Tuning an antibody against a Halomonas antitoxin

The starting design is an antibody Fv that sits mainly on the C-terminal end of a putative Halomonas antitoxin, the TIGR02293-family component of a toxin-antitoxin system. Every structure and binding outcome here comes from a model, and none has been measured.

Target: MSHNTHDRILAVVNLAADVFEDREVAISWMNRPNAALEGHTPSALCDTELGERQVRQVLHALEWGGVV

Starting design: VH: QVQLVESGGVVVQPGGSLRLSCAASGFTFSSYEMHWVRQAPGKGLEWVSLINGSGSEIHYSDSVKGRFTISRDNSKNSLYLQMNSLRTEDTALYYCAKFPRVIREERPEDAWGQGTLVTVSS VL: QSVLTQPPSASGTPGQRVTISCSGSSANIGSNGVNWYQHLPGTAPKLLIYSNNKRPSGVPDRFSGSKSGTSASLAISGLQSEDEADYYCAAWDGGPIMVFGGGTKLTVL

The predicted pose of the binder on its target:
């Protein structure tokens, strides 16, 4: 795992922990295939800046009224 | 009762700078994503910017990106918008807003302030 | 112009039903919930509908929302003179941003 990917995953886990108010749930969510992400895991998408942005958009939709 | 009160709108020249404030009360401010929305004279609502509860997530509309900076001080229950390089098209009534949160809340509600008027005119 | 397209005006008489349309794209309405706001001149905007068809507390059930594909609709039944206002649709868009429609001015005749 590259340094940039590790930094992206850590940042997104922290965001997910805020959304779910549970860090263990956030870590589990990051490592499960997700239909809103075309079956990719959120952690796998964090290899790229674009993938990280997609994951952040799904988290925002979950909290504020997207259909995900 | 949830309240949002904007302040700081004045007349300013093009190229100038201005800082808007929004005082929040009646809810756990640090738990909510906050927004600025503006309305130019005779126009509709235009979303300007958001900042999440912790301040770790910030987004801007393309029309203000690079010129405006959103920030918050959770210890003072306050939201800010620093506006630099102001243009005449930035003339608008500026609202701070709390949008409905659908996760973790039984009865999602919005809240808006009364708005503060910014006039950019030479 | 506006990312979401609304008719600029609508009208009706008291007691009638009026609908206001909102057309968007797969990136906003097609993928995300739609909110509707009432904006009376001189006041703050007020949420009427969130998540396509849900009403917050205090909004009467004569206001209803629906969504199909990339389009949404607000319906106002039993039209009253105090319903004269501007109405805006809004939706989240990619890159967690919000987009608004251009607004519809409703006149009650």
């Amino acid at each position: 795992m590259s340094h940039n990917t590790h930094d992206r995953i850590l940042a997104v886990v922290n965001l997910a922990a805020d959304v779910f108010e549970d860090r263990e749930v956030a870590i589990s969510w990051m490592n499960r295939p997700n239909a809103a992400l075309e079956g990719h895991t959120p952690s796998a998408l964090c290899d790229t800046e674009l993938g990280e942005r997609q994951v952040r958009q799904v988290l925002h939709a979950l909290e504020w009224g997207g259909v995900v | 009762q949830v309240q949002l009160v904007e302040s700081g709108g004045v007349v300013v020249q093009p190229g100038g700078s201005l800082r808007l404030s929004c005082a929040a009360s009646g809810f756990t401010f640090s738990s909510y994503e906050m927004h600025w929305v503006r309305q130019a004279p005779g126009k509709g609502l235009e979303w300007v910017s958001l900042i999440n509860g912790s301040g770790s997530e910030i987004h801007y509309s393309d029309s203000v990106k690079g010129r405006f900076t959103i920030s918050r001080d959770n210890s003072k229950n306050s939201l800010y918008l620093q506006m630099n390089s102001l243009r005449t098209e930035d003339t608008a009534l500026y609202y701070c807003a709390k949008f409905p949160r659908v996760i973790r809340e039984e009865r999602p509600e919005d809240a808006w302030g009364q708005g503060t008027l910014v006039t950019v005119s030479s | 112009q506006s990312v979401l397209t609304q008719p600029p005006s609508a009208s009706g008489t008291p007691g009638q039903r009026v609908t206001i349309s909102c057309s968007g794209s797969s990136a906003n309405i097609g993928s995300n919930g739609v909110n509707w706001y009432q904006h009376l001149p001189g006041t703050a905007p007020k949420l009427l509908i969130y998540s396509n068809n849900k009403r917050p507390s205090g909004v009467p059930d004569r206001f209803s929302g629906s969504k199909s594909g990339t389009s949404a609709s607000l319906a106002i039944s039993g039209l009253q003179s105090e319903d004269e206002a501007d109405y805006y649709c809004a939706a989240w868009d990619g890159g967690p941003i919000m987009v608004f429609g251009g607004g519809t001015k409703l006149t009650v005749l």

H: and L: mark the binder's heavy and light chains, residues without a prefix are the target's, and numbering is sequential along each chain.

In CDR-H3, H:R101 forms a salt bridge with E63, H:V102 hydrogen-bonds to that residue backbone to backbone, H:I103 lies against it, and H:R104 pairs with E21. W64 is covered by H:Y32, H:E33, H:R101 and H:V102. H:E33 also hydrogen-bonds to H60, which meets L:W92 and L:P96, while H:E57 pairs with R56. Each step swaps residues in the running best, initially this design.

For the H:R101P/H:I103Y/L:G33R variant, predicted affinity declines. The model cannot place it reliably, so its contacts are unknown. Proline cannot replace the arginine's salt bridge to E63, a plausible cost, but tyrosine also adds bulk beside E63, and L:R33 puts a long side chain where glycine grazed the target's tail.

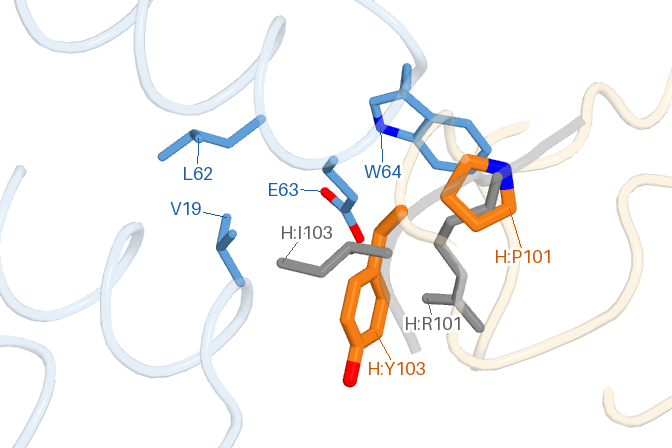
H:R101P and H:I103Y, overlaid on the earlier pose near V19, L62, E63 and W64, with old side chains gray, new ones orange and target residues blue. Dashes in these pictures mark polar contacts in a single prediction; the text follows the consensus of the predictions, so the two can differ.

Per the model, H:E33P/H:N52H probably boosts affinity by a wide margin. H:N52 had no stable contact, whereas histidine rests against L15, D18 and E63 and hydrogen-bonds to E63. H:P33 gives up the bond to H60 but stays on W64. The pose shifts: H:S54 reaches D18 and H:S31 reaches E21, while H:Y32 leaves W64 and L:W92 leaves H60. A ring that both packs and donates a hydrogen bond seems suited to this partly greasy, partly acidic patch, though the swaps share the credit. This becomes the running best.

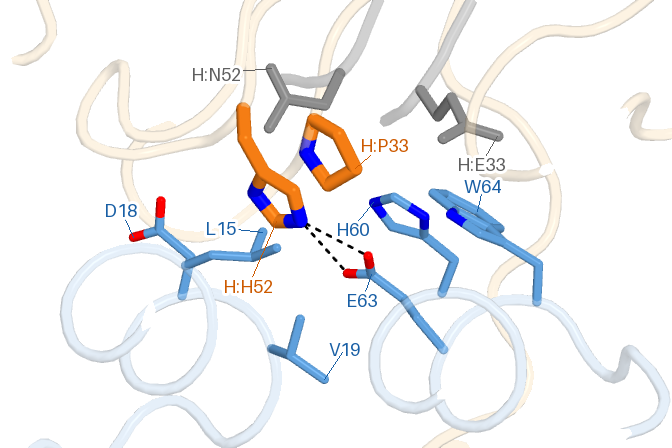
H:E33P and H:N52H with L15, D18, H60, E63 and W64.

The H:E57L/H:F99L substitution is predicted to reduce affinity sharply, and no dependable pose emerges. H:E57 had paired with R56, hydrogen-bonded to H60 and leaned on L15. Leucine can supply neither polar interaction. H:F99 had only brushed W64.

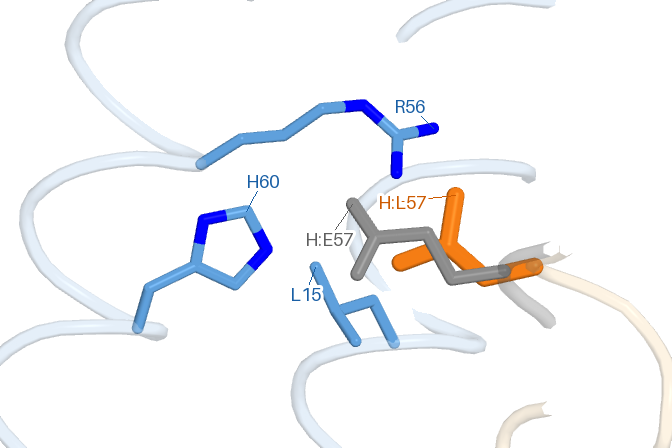
H:E57L, overlaid on the earlier pose near L15, R56 and H60.

The model's verdict on H:F99L alone is essentially unchanged binding. Leucine skims W64 as phenylalanine did, and L:G33 picks up a backbone hydrogen bond to G65. The swap is not kept, but its harmlessness points to H:E57L as the likely trouble in the previous step.

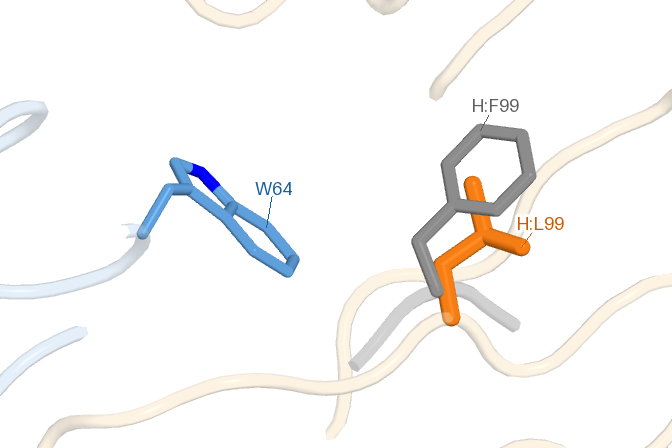
H:F99L beside W64.

Predicted affinity for the L:W92Q variant goes down steeply. Since the shift in pose, this tryptophan has rested on W64. Glutamine still touches W64, and H:F99 now leans on it too, but a slim polar side chain is probably a poor substitute for a broad aromatic face.

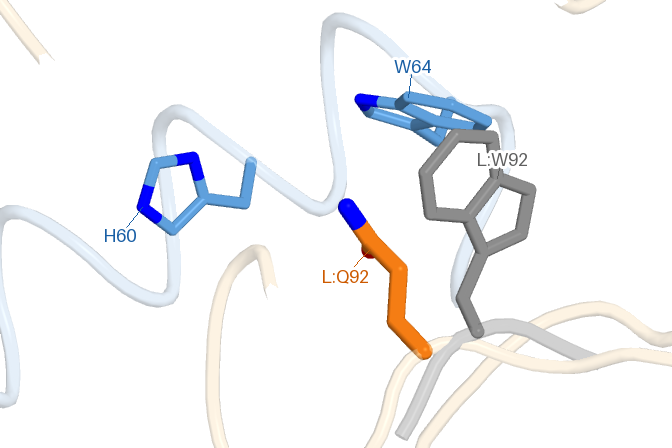
L:W92Q with H60 and W64.

If the binder takes on H:F99M/H:R101P/H:I103E, its engagement with the target is expected to be badly impaired. The pose becomes uncertain. H:R101 had bridged both E21 and E63, and H:I103 had nestled against F20, L62 and E63. Removing a positive charge and putting a negative one into that largely hydrophobic spot could each hurt, and the methionine's part is unknown.

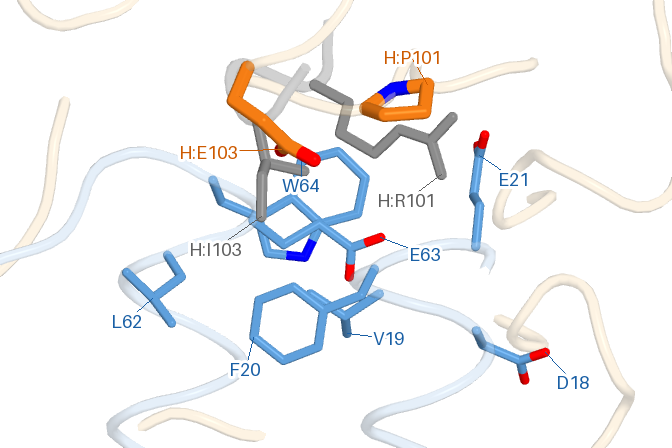
H:R101P and H:I103E, overlaid on the earlier pose near F20, E21, L62 and E63.

For the H:E57L/H:R101N variant, computed affinity declines heavily, again without a trustworthy pose. Neither new side chain is charged, so the salt bridges to R56, E21 and E63 cannot survive.

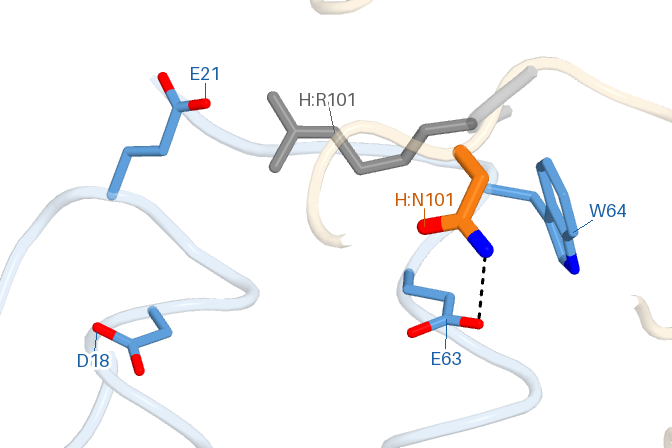
H:R101N with D18, E21, E63 and W64.

Per the model, H:P33K probably lowers affinity a great deal, leaving the binder with no settled position. Proline had fitted against W64, and a long, flexible, charged lysine may be hard to accommodate there.

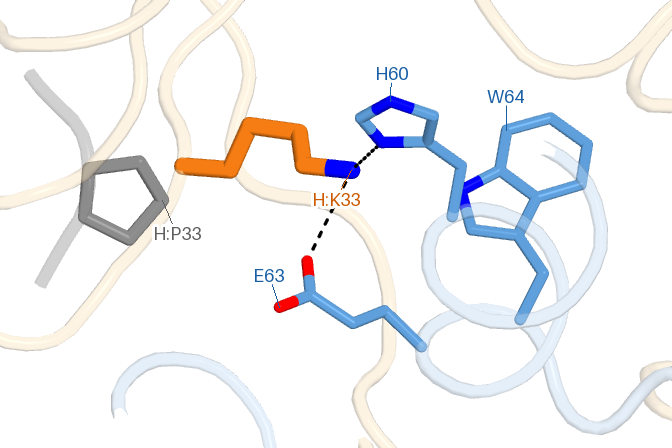
H:P33K with H60, E63 and W64.

The H:G55S/H:P100A/H:R104N substitution enhances predicted affinity. H:R104, which by now was simply resting on F20, becomes an asparagine that hydrogen-bonds to F20's backbone. H:S55 makes no lasting contact where glycine grazed D18, H:A100 stays at the fringe of W64, and H:I103 loses a backbone bond to E63. A short amide may suit the target's exposed backbone, but no swap is tested separately. All three join the running best.

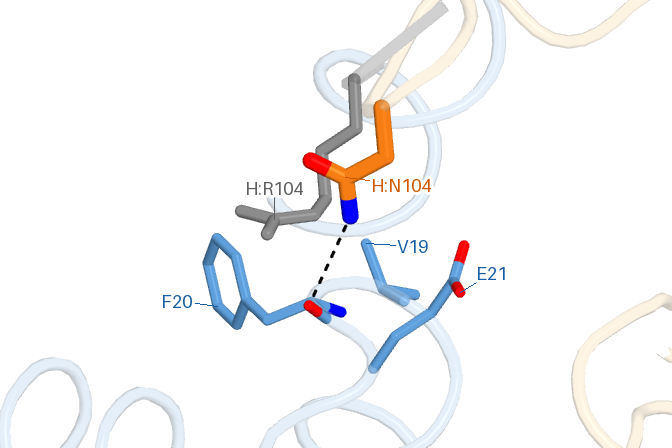
H:R104N with V19, F20 and E21.

The computed verdict on H:G53A is improved binding. Glycine hardly reached D18, and alanine's methyl group now sits against it, probably filling a small gap. Elsewhere H:V102 regains contact with G65 and H:S31 eases off E21. This swap is carried forward too.

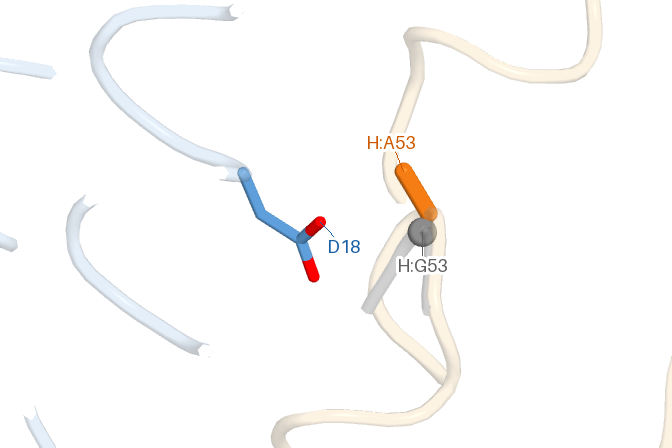
H:G53A beside D18.

Predicted affinity for the H:S55K/H:S56L/L:G33Y variant goes down markedly. H:S56 had hydrogen-bonded to D18 and touched N14 and L15, but leucine, lacking a hydroxyl, keeps only N14. H:K55 finds no partner, H:A53 leaves D18 and H:E57 lets go of H60. L:Y33 gains a backbone bond to G65 and contact with G65 and G66, apparently too little to offset the loosened CDR-H2.

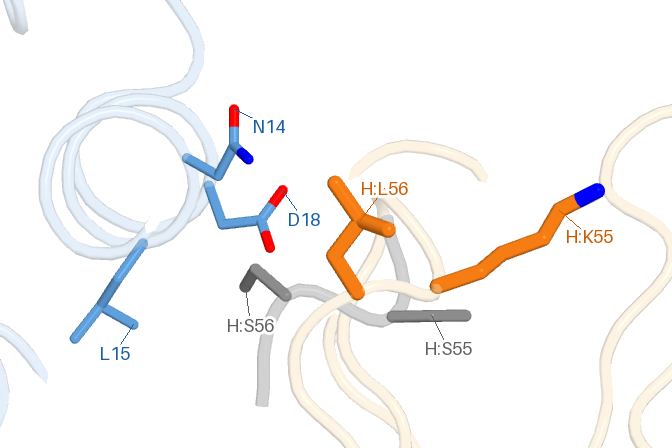
H:S55K and H:S56L with N14, L15 and D18.

If the binder takes on H:P33H/H:S54H/H:I103H, the model expects its engagement to be severely impaired, and it offers no reliable pose. Histidines replace the proline on W64, a serine bonded to D18, and the isoleucine among V19, F20, L62 and E63. Any of these sites might be a poor fit for a polar ring.

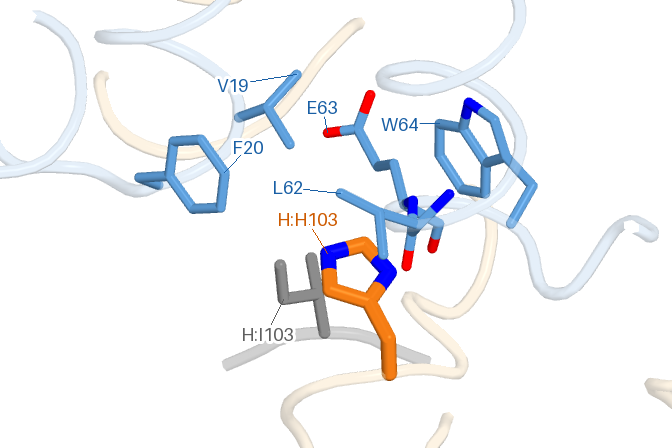
H:I103H, overlaid on the earlier pose near V19, F20, L62 and E63.

For the H:P33N/H:S56Q/L:G94V variant, modelled affinity declines sharply. The binder's placement is again unclear. Losing the proline on W64 or lengthening the serine bonded to D18 could be responsible. L:G94 had no regular contact, though valine could alter its loop.

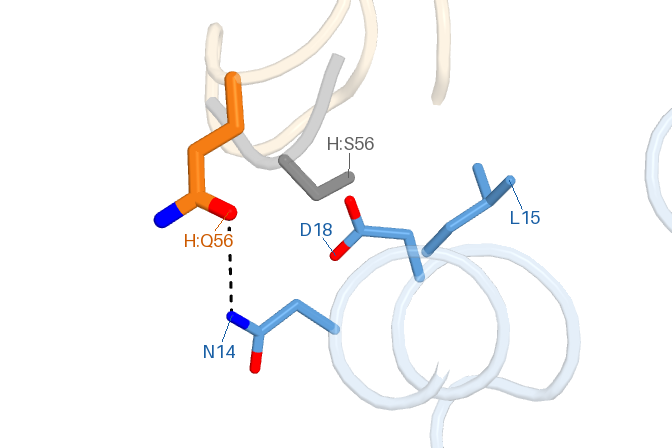
H:S56Q with N14, L15 and D18.

Per the model, H:S54T/H:F99Y/L:G94A probably lowers affinity. Threonine keeps serine's hydrogen bonds to D18 and adds packing, tyrosine lies on W64 as phenylalanine now does, and L:A94 stays clear of the target. The contacts do not explain the drop.

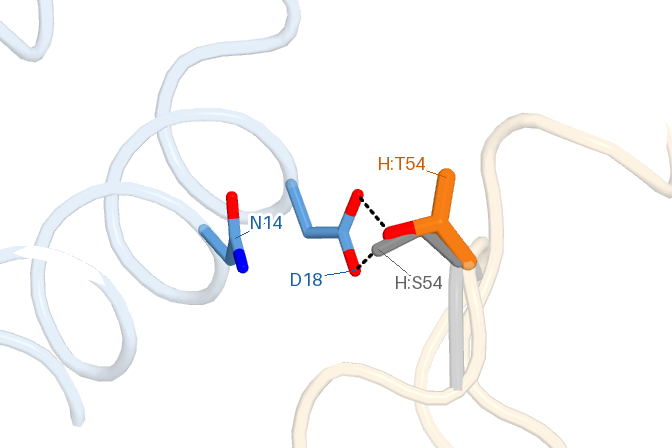
H:S54T with N14 and D18.

The H:A53L/L:S31I substitution greatly reduces predicted affinity. Leucine still meets D18, and L:I31 preserves serine's backbone bond to V67. However, H:H52, H:S56 and H:E57 lose packing against E63, L15 and H60 respectively, even as H:R101 gains bonds to the backbone of D18 and V19. Leucine may overfill the gap that suited alanine and push CDR-H2 away, though the light-chain swap cannot be excluded.

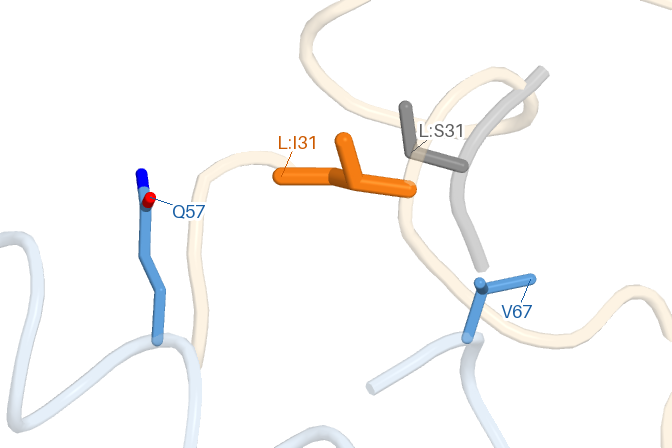
L:S31I with Q57 and V67.

The model's verdict on H:R101F is much reduced binding, with no convincing pose. This step isolates the arginine. Phenylalanine could in principle still lie on W64, but it cannot pair with E21 and E63, which suggests that the charge matters.

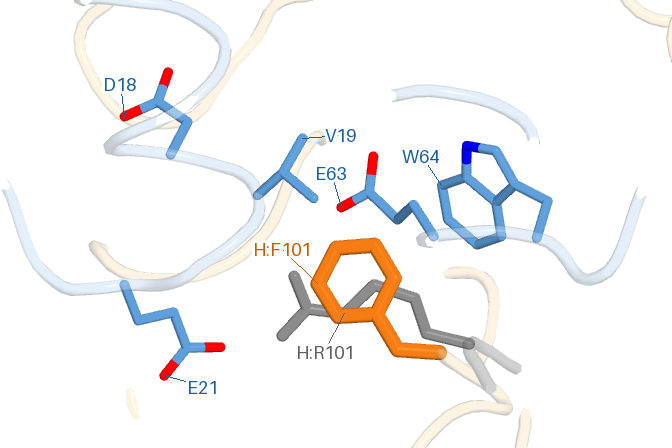
H:R101F, overlaid on the earlier pose near E21, E63 and W64.

Predicted affinity for the H:E57K/H:V102F/L:N32D variant goes down drastically, and its pose is unresolved. Lysine would face R56 with a like charge, phenylalanine may crowd valine's place on W64 and G65, and aspartate adds a charge where asparagine skimmed G66. Their effects cannot be separated.

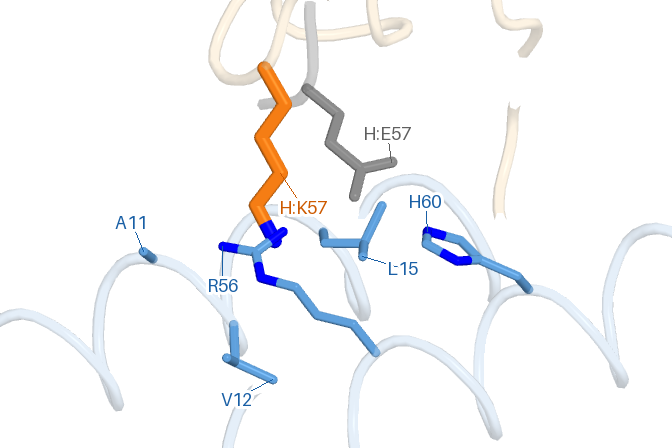
H:E57K, overlaid on the earlier pose near L15, R56 and H60.

If the binder takes on H:F99L, now in the updated running best, its modelled engagement will likely be preserved. Phenylalanine's packing on W64 fades to a glancing touch with leucine, so this contact seems to contribute little. The phenylalanine stays.

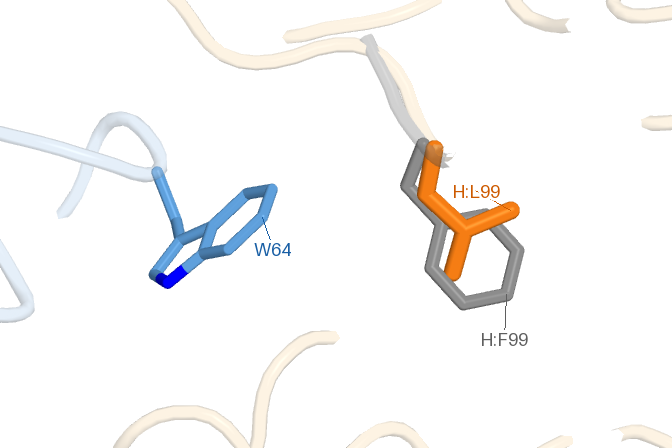
H:F99L next to W64.

The best design overall carries H:E33P/H:N52H/H:G53A/H:G55S/H:P100A/H:R104N and the original light chain. It is predicted to bind far better than the start, with a confidently modelled interface.

Final design: VH: QVQLVESGGVVVQPGGSLRLSCAASGFTFSSYPMHWVRQAPGKGLEWVSLIHASSSEIHYSDSVKGRFTISRDNSKNSLYLQMNSLRTEDTALYYCAKFARVINEERPEDAWGQGTLVTVSS VL: QSVLTQPPSASGTPGQRVTISCSGSSANIGSNGVNWYQHLPGTAPKLLIYSNNKRPSGVPDRFSGSKSGTSASLAISGLQSEDEADYYCAAWDGGPIMVFGGGTKLTVL

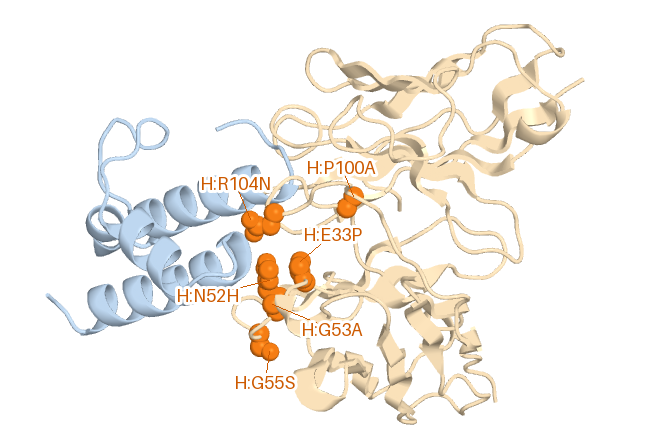
The whole final complex, with the target pale blue, the binder pale orange and the changed side chains as orange spheres.

The predictions favor a binder that surrounds W64 and matches the charges nearby. W64 wants a large aromatic at L:92 and compact nonpolar neighbours, H:P33 and H:V102, while H:99 tolerates either phenylalanine or leucine. E21 and E63 call for arginine at H:101, and R56 and H60 appear to want glutamate at H:57. The patch formed by V19, F20 and L62 holds isoleucine at H:103, with H:N104 bonding to the adjacent backbone, at V19 in the final design.

Along N14, L15 and D18, the model prefers histidine at H:52, which also reaches E63, followed by small side chains: alanine at H:53 and hydrogen-bonding serines at H:54 and H:56. The clearest things to avoid are lysine at H:33, glutamine at L:92 and loss of the charge at H:101. Giving up the acid at H:57 or adding bulk against D18 also looks unfavorable, though that evidence comes from combined swaps.